# Side-chain edits at a nanobody interface with a Percidae SSC5D-like protein

A surface that mixes acidic groups, aromatic rings and serine-rich stretches poses a chemical problem: a binder must cover the rings while replacing the water that it strips from polar groups. Here that surface belonged to the soluble scavenger receptor cysteine-rich domain-containing protein SSC5D-like from Percidae, and the binder was a nanobody. All structures and outcomes below are unverified computational predictions, not measurements.

Target sequence: MLHLDMDHLLLLLLLLWSSGLQAEGELNSTESVRLVGGASRCAGTLEVKHEGEWRPVDGFYSGWTLKTAAAACRELDCGSAVSVEREKSSDRSVWGISSGCVESGSALRECAESDSSSSFLHLTCSGKPNKDMNE

Starting nanobody: QVQLVESGGGLVQPGGSLRLSCAASGSTVIFFLMGWYRQAPGEQRESVASMLSDGITKYADSVKGRFTISRDNAKNTVALQMNSLKPEDTAVYYCHAKSDTGGTYNRYWGQGTQVTVSS

A model of the two together, with the target as the first chain:
Amino acid sequence: MLHLDMDHLLLLLLLLWSSGLQAEGELNSTESVRLVGGASRCAGTLEVKHEGEWRPVDGFYSGWTLKTAAAACRELDCGSAVSVEREKSSDRSVWGISSGCVESGSALRECAESDSSSSFLHLTCSGKPNKDMNE
Amino acid sequence: QVQLVESGGGLVQPGGSLRLSCAASGSTVIFFLMGWYRQAPGEQRESVASMLSDGITKYADSVKGRFTISRDNAKNTVALQMNSLKPEDTAVYYCHAKSDTGGTYNRYWGQGTQVTVSS
Repeated sequence: MLHLDMDHLLLLLLLLWSSGLQAEGELNSTESVRLVGGASRCAGTLEVKHEGEWRPVDGFYSGWTLKTAAAACRELDCGSAVSVEREKSSDRSVWGISSGCVESGSALRECAESDSSSSFLHLTCSGKPNKDMNE
Repeated sequence: QVQLVESGGGLVQPGGSLRLSCAASGSTVIFFLMGWYRQAPGEQRESVASMLSDGITKYADSVKGRFTISRDNAKNTVALQMNSLKPEDTAVYYCHAKSDTGGTYNRYWGQGTQVTVSS
């Protein structure tokens, strides 16, 4: 008859910590999106970390609206969306992220597809972190 | 299924011209981007020209002033007028398109058409 004891529980906890599979994935969700190059951390070029790599989000896709941007601002803990615009740049690796995937409630990194583009999304959020709204 | 079909490739002498065409079939969606890439033997595929559905264009530096991209959004076609062709333009040219259909970010490639510039 097999019993779960403290030694087996400790070994399982150590394996979970060493693997980092589930907990690190969940902990990285709020640290997998950033705005760079703006006047504050809540304005700038939208970048997403996926598969260990930070890339800007494809700006040529024009299906992003303020609704889509609001979801991104919430993931960033940057309040509501003020604007979403395209920035032109040299051609480089990007994440392609459809508005439909984001608006369905998925995290941005879950919507990322590898691509290349010469345009990036520039996102401006209100910058008022929502400590009173319960998600 | 969406298919991109290129046409207009061929053999041409330096200084000549060709017009490539690409038609999308199997869908009525409007692509937010259509464009052209090329690949010479042993090289990476590179962007040549692209056009957004609202008419904004981008060209590779090596083709500016010589190539002109155009689209017909209603027919889902894109064309590349290539003038003043050089041997360095020899490559397989691929039509490329991007869409967002049903909340899915999609990319499409044609099978390619050969362009050869030699005397």

Residues are numbered sequentially along each chain, not by an antibody scheme. Each design was made from and compared with the template, meaning the best design up to that point.

## 1. K58N+G103Y

Binder K58 in CDR2 lay against target S118, and the backbone of G103 in CDR3 hydrogen-bonded to target S98. The variant's predicted engagement with the target intensified, and it became the template. N58 now touched target F60, while Y103 covered target G100 and S104. Either new contact may have helped by burying more surface.

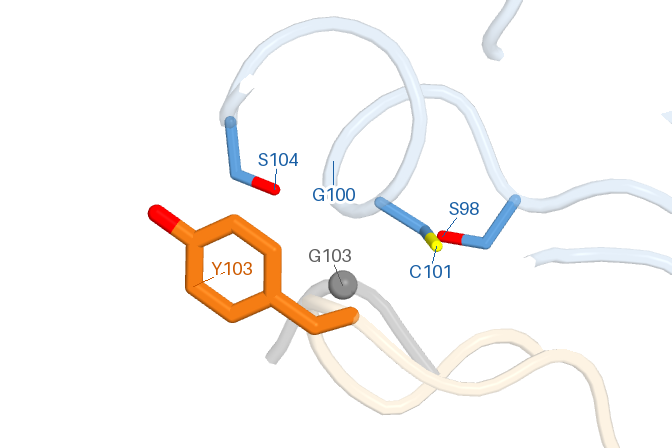
G103Y, with the old residue gray, the new one orange, and target S98, G100, C101 and S104 blue. Here and below, any dashes link polar atoms that lie close in one sampled model; some don't hold up in repeat predictions, and the text doesn't count them.

## 2. F32Y+L33I

In CDR1, F32 rested against target F60 and Y61, and L33 against target F60. After these edits, the binder was predicted to hold the target far more loosely than the template did. No reliable pose emerged. The added hydroxyl or the branching of isoleucine near the backbone may have disturbed a close fit around the rings.

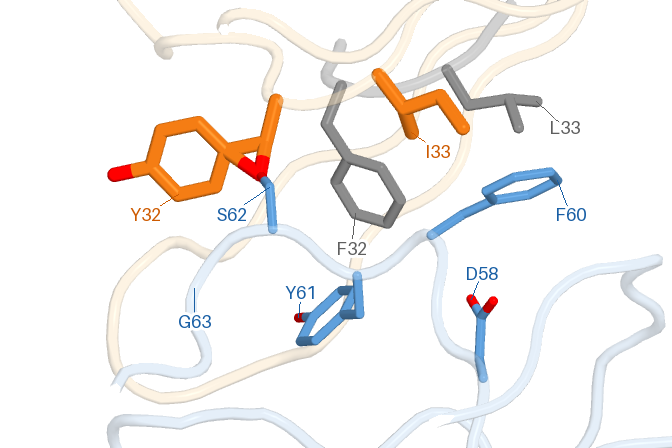
F32Y+L33I with target D58, F60, Y61 and S62.

## 3. T57A+G102Q

T57 in CDR2 had no stable target contact, while the backbone of G102 in CDR3 hydrogen-bonded to target S98. Against the target, the variant was predicted to perform better than the template, and both edits were kept. Neither new residue made a steady contact, so any benefit was probably indirect. Elsewhere, framework Y37 met target D91 and S116, and binder H96 bonded to target D115, although binder D100 lost a bond to target S98.

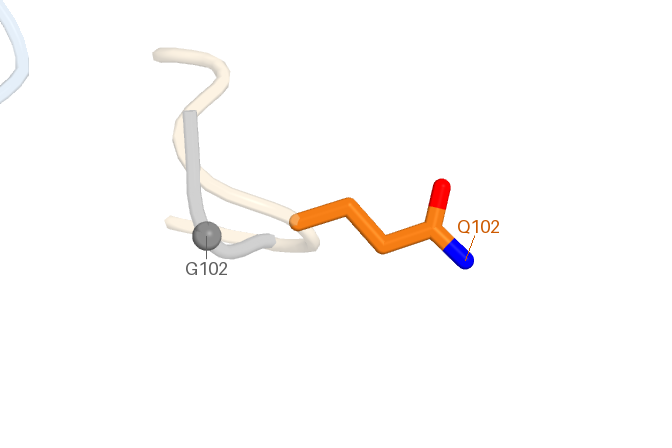
G102Q, with no target residue close enough to be drawn.

## 4. L52F+N58G

L52 and N58 in CDR2 both touched target F60, and N58 also hydrogen-bonded to target K88. Modelled engagement faded sharply, and the template stood. The binder could not be placed with confidence. Phenylalanine may have crowded target F60, or glycine may have removed support and loosened the loop.

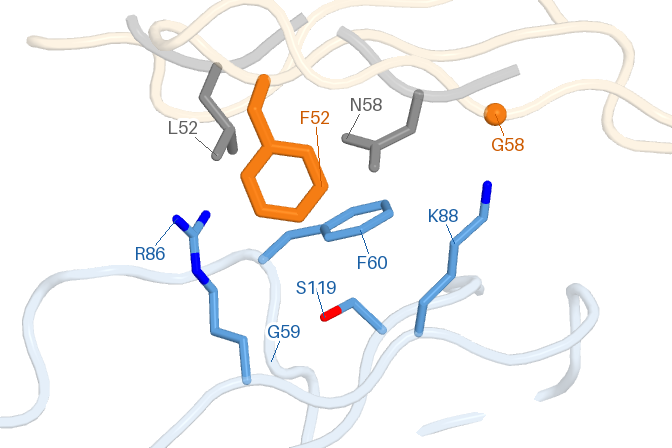
L52F+N58G with target F60, R86 and K88.

## 5. S50R+L52V

In CDR2, S50 only grazed target F60, whereas L52 lay against it. The edited binder's predicted hold was much looser than the template's. R50 formed a salt bridge with target D91 and a hydrogen bond with target S118, and V52 still reached target F60. However, binder Y37 lost its contacts with target D91 and S116. Arginine may have displaced that tyrosine, or valine may have covered the target ring less well.

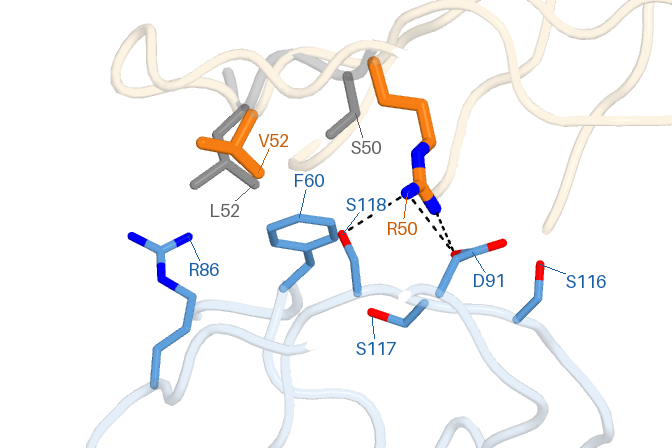
S50R+L52V with target F60, D91, S116 and S118.

## 6. L33I+R107G

Binder L33 touched target F60. R107 in CDR3 formed a salt bridge with target E113, bonded to the backbone of target S114 and lay along target D115. The variant was computed to perform far worse than the template. In a shifted pose, I33 moved to target Y61 and S62, G107 made no lasting contact, and binder F32 left both target rings. Either edit could have unseated the binder.

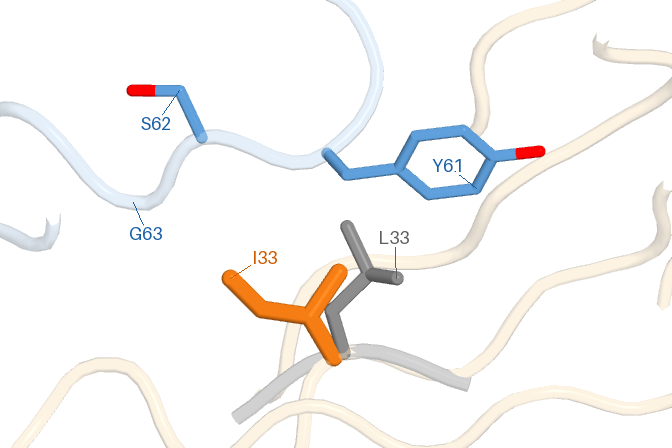
L33I with target Y61, S62 and G63, the old binder laid onto the new pose.

## 7. N58L+Y103F

Binder N58 touched target F60 and bonded to target K88, while Y103 touched target G100 and bonded through its backbone to target S98. Predicted engagement weakened, so the edits were dropped. L58 kept the ring contact without the hydrogen bond, and F103 covered target G100 and S104. Binder K64 now sat near the like-charged target K88. That repulsion, or the loss of either polar group, may explain the decline.

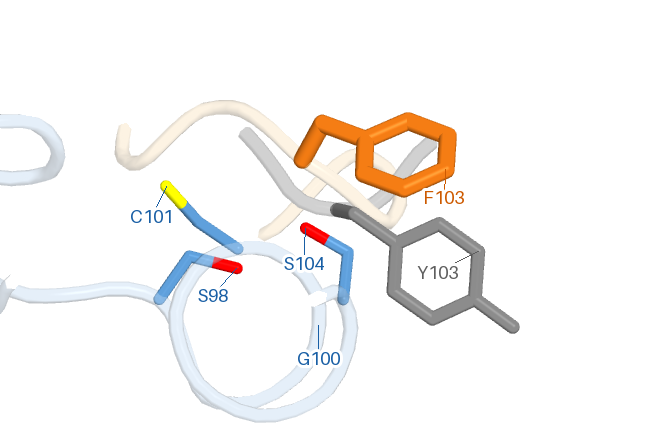
Y103F with target S98, G100, C101 and S104.

## 8. F32E+R107S

Binder F32 spanned target F60 and Y61, and R107 ran along target E113 to D115. After these edits, the binder was expected to hold on more loosely than the template did. E32 retained only target Y61, while S107 touched and hydrogen-bonded to target D115. A carboxylate is plausibly a poor cover for aromatic rings, though this design did not separate the edits.

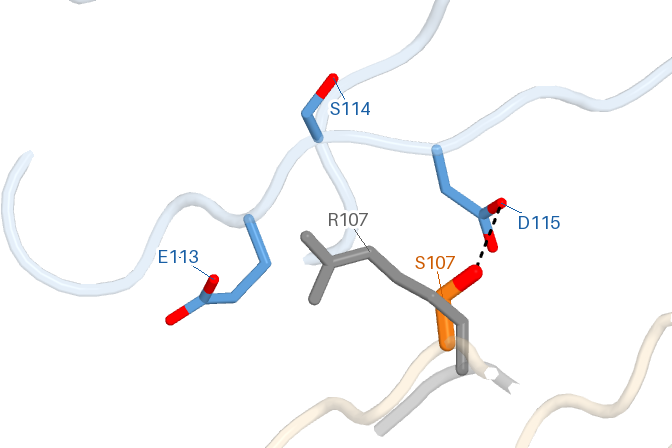
R107S with target E113, S114 and D115.

## 9. D100E+Y105R

In CDR3, D100 touched and hydrogen-bonded to target Y61. Y105 bonded to target D58 and D115 and also lay against target G96 and E113. Predicted performance fell far below the template's. The pose shifted, with E100 moving to target S98 and S99, and R105 forming a salt bridge with target D58 but losing target D115. Complementary charge apparently could not compensate for the altered geometry at one or both positions.

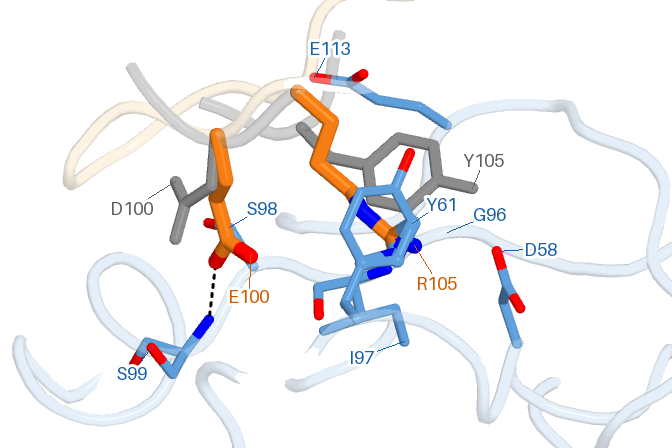
D100E+Y105R with target D58, Y61, G96, S98 and S99.

## 10. L52I+Y105G

Binder L52 contacted target F60, and Y105 bridged target D58 and D115. The variant's computed engagement dropped steeply, and the template was retained. No dependable pose was found. Removing the tyrosine's ring and hydroxyl was a likely cause, but the reshaped side chain at binder position 52 may also have mattered.

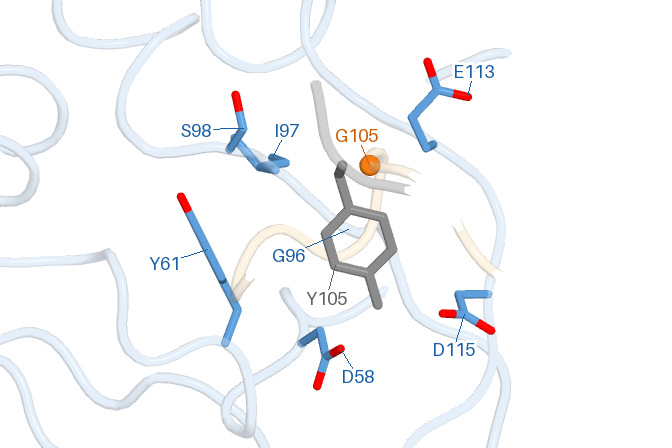
Y105G with target D58, G96, E113 and D115, the variant laid onto the template's pose.

## 11. T101D+R107S

T101 in CDR3 had no steady partner, while binder R107 paired with target E113 and touched target S114 and D115. After these edits, the binder was predicted to hold the target far more tightly, and it became the template. D101 made no stable contact, S107 hydrogen-bonded to target D115, and binder D100 and the Q102 backbone gained bonds to target S98.

The arginine's salt bridge was evidently dispensable here. Design 8 carried R107S on the same template, so the contrast points to a cost of F32E, a benefit of T101D, or both. D101 may have acted through loop shape.

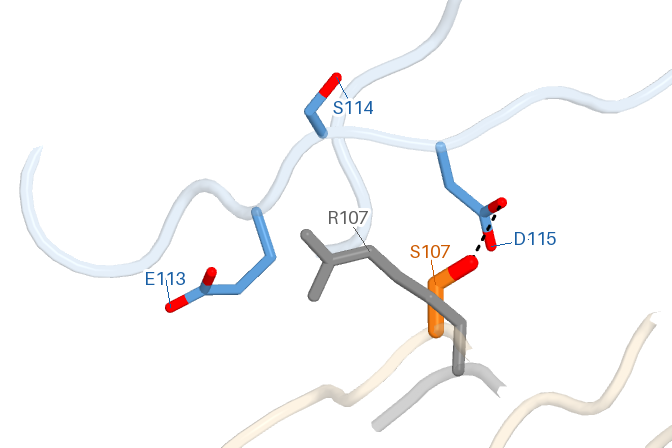
R107S beside target E113, S114 and D115.

## 12. S50K+Y105G

Binder S50 lay at the edge of target F60, and Y105 bonded to target D58 and D115. Against the target, the variant was predicted to perform far worse than the template. It adopted a different pose, in which K50 touched target F60, paired with target D115 and bonded to the backbone of target S116. G105 had no steady contact. As in design 10, losing the tyrosine may have removed an anchor, although lysine could itself have redirected the binder.

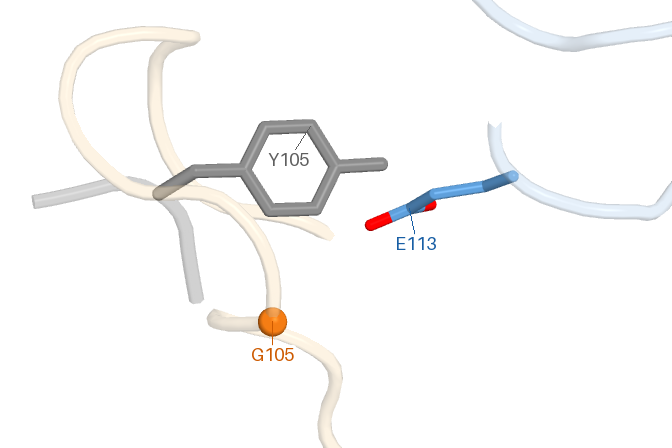
Y105G with target E113, the old binder laid onto the new pose.

## 13. D100S+S107G

Binder D100 hydrogen-bonded to target Y61 and S98, and S107 to target D115. Modelled engagement faded greatly. In the shifted pose, S100 bonded through its backbone to target S99 and G100, and G107 had no stable partner. Binder F32 lost target F60, and binder Y37 lost target D91. The original side-chain bonds probably helped keep the wider interface aligned.

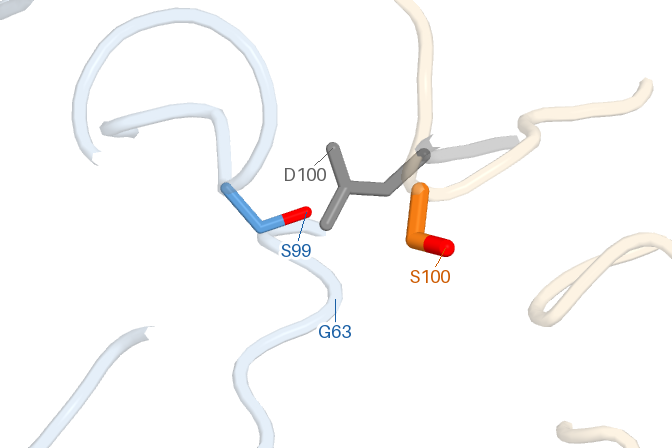
D100S with target G63 and S99, the old binder laid onto the new pose.

## 14. Y105F+S107H

Binder Y105 and S107 both hydrogen-bonded to target D115, and Y105 also to target D58. The edited binder's expected grip was far looser than the template's. The pose shifted, leaving F105 against target G96, I97, S98 and E113, and H107 bonded to target E113. Neither engaged target D115. This suggests that one or both hydroxyls mattered, although histidine's bulk may have contributed.

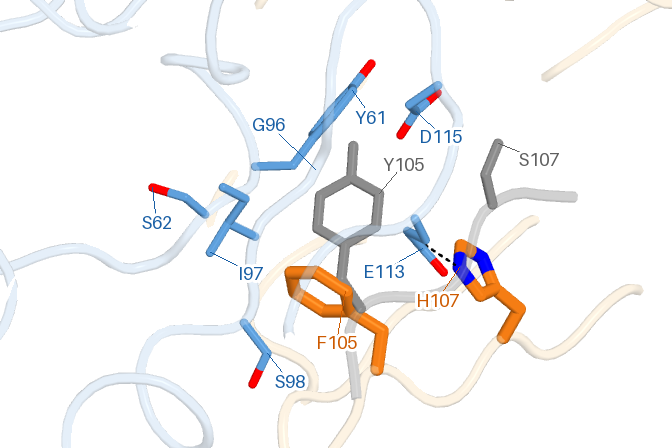
Y105F+S107H with target G96, I97, S98, E113 and D115.

## 15. D100E+Y103G

Binder D100 bonded to target Y61 and S98, while Y103 rested on target G100. The variant was computed to perform far worse than the template, and it yielded no trustworthy pose. Glutamate may have been too long for the aspartate's bonds, consistent with design 9, and glycine removed a ring that may have steadied the loop.

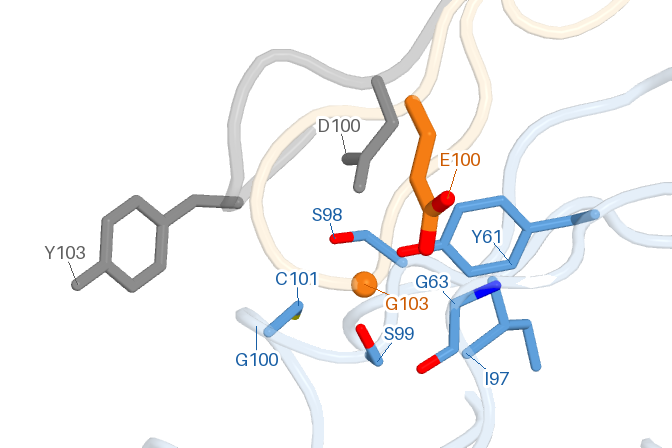
D100E+Y103G with target Y61, S98 and G100, the variant laid onto the template's pose.

## The best design and what the predictions favor

Design 11 was the best overall, with predicted binding far better than that of the starting nanobody. It carried T57A+K58N+T101D+G102Q+G103Y+R107S.

Final sequence: QVQLVESGGGLVQPGGSLRLSCAASGSTVIFFLMGWYRQAPGEQRESVASMLSDGIANYADSVKGRFTISRDNAKNTVALQMNSLKPEDTAVYYCHAKSDDQYTYNSYWGQGTQVTVSS

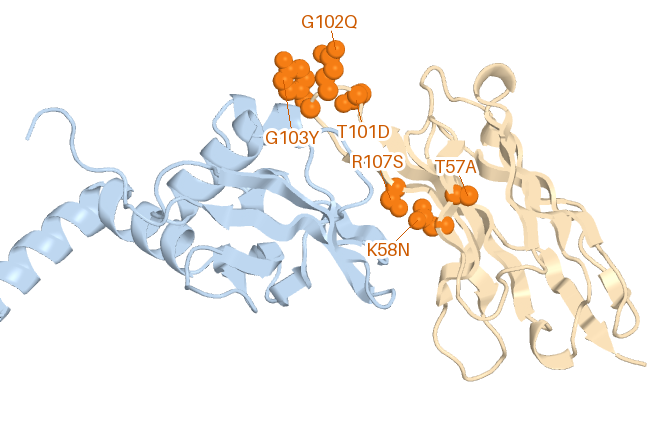
The final complex, with the target pale blue, the binder pale orange, and side chains that differ from the start as orange spheres.

The final interface was modelled with confidence, but because edits came in pairs, preferences at single positions remain inferences. Around target F60 and Y61, the predictions favor a closely fitted nonpolar cover of binder F32, L33 and L52, bordered by polar N58.

At target D58 and D115, they favor tyrosine at binder position 105, supported by a small hydroxyl side chain at 107. Binder K98 formed salt bridges to these acids, H96 bonded to target D115, and Y37 bonded to target D91, though none of these residues was varied. Along target Y61 and the S98 to G100 loop, the favored binder residues are a short carboxylate at 100 and tyrosine at 103, with D101 and Q102 possibly shaping the backbone between them.

The predictions disfavor designs that replace binder Y105 or D100, reshape the nonpolar cover, put glycine in place of a contacting side chain, or add a long cation at binder position 50. Despite the site's acidity, they favor preserving its fitted hydrogen bonds over adding salt bridges that disturb them.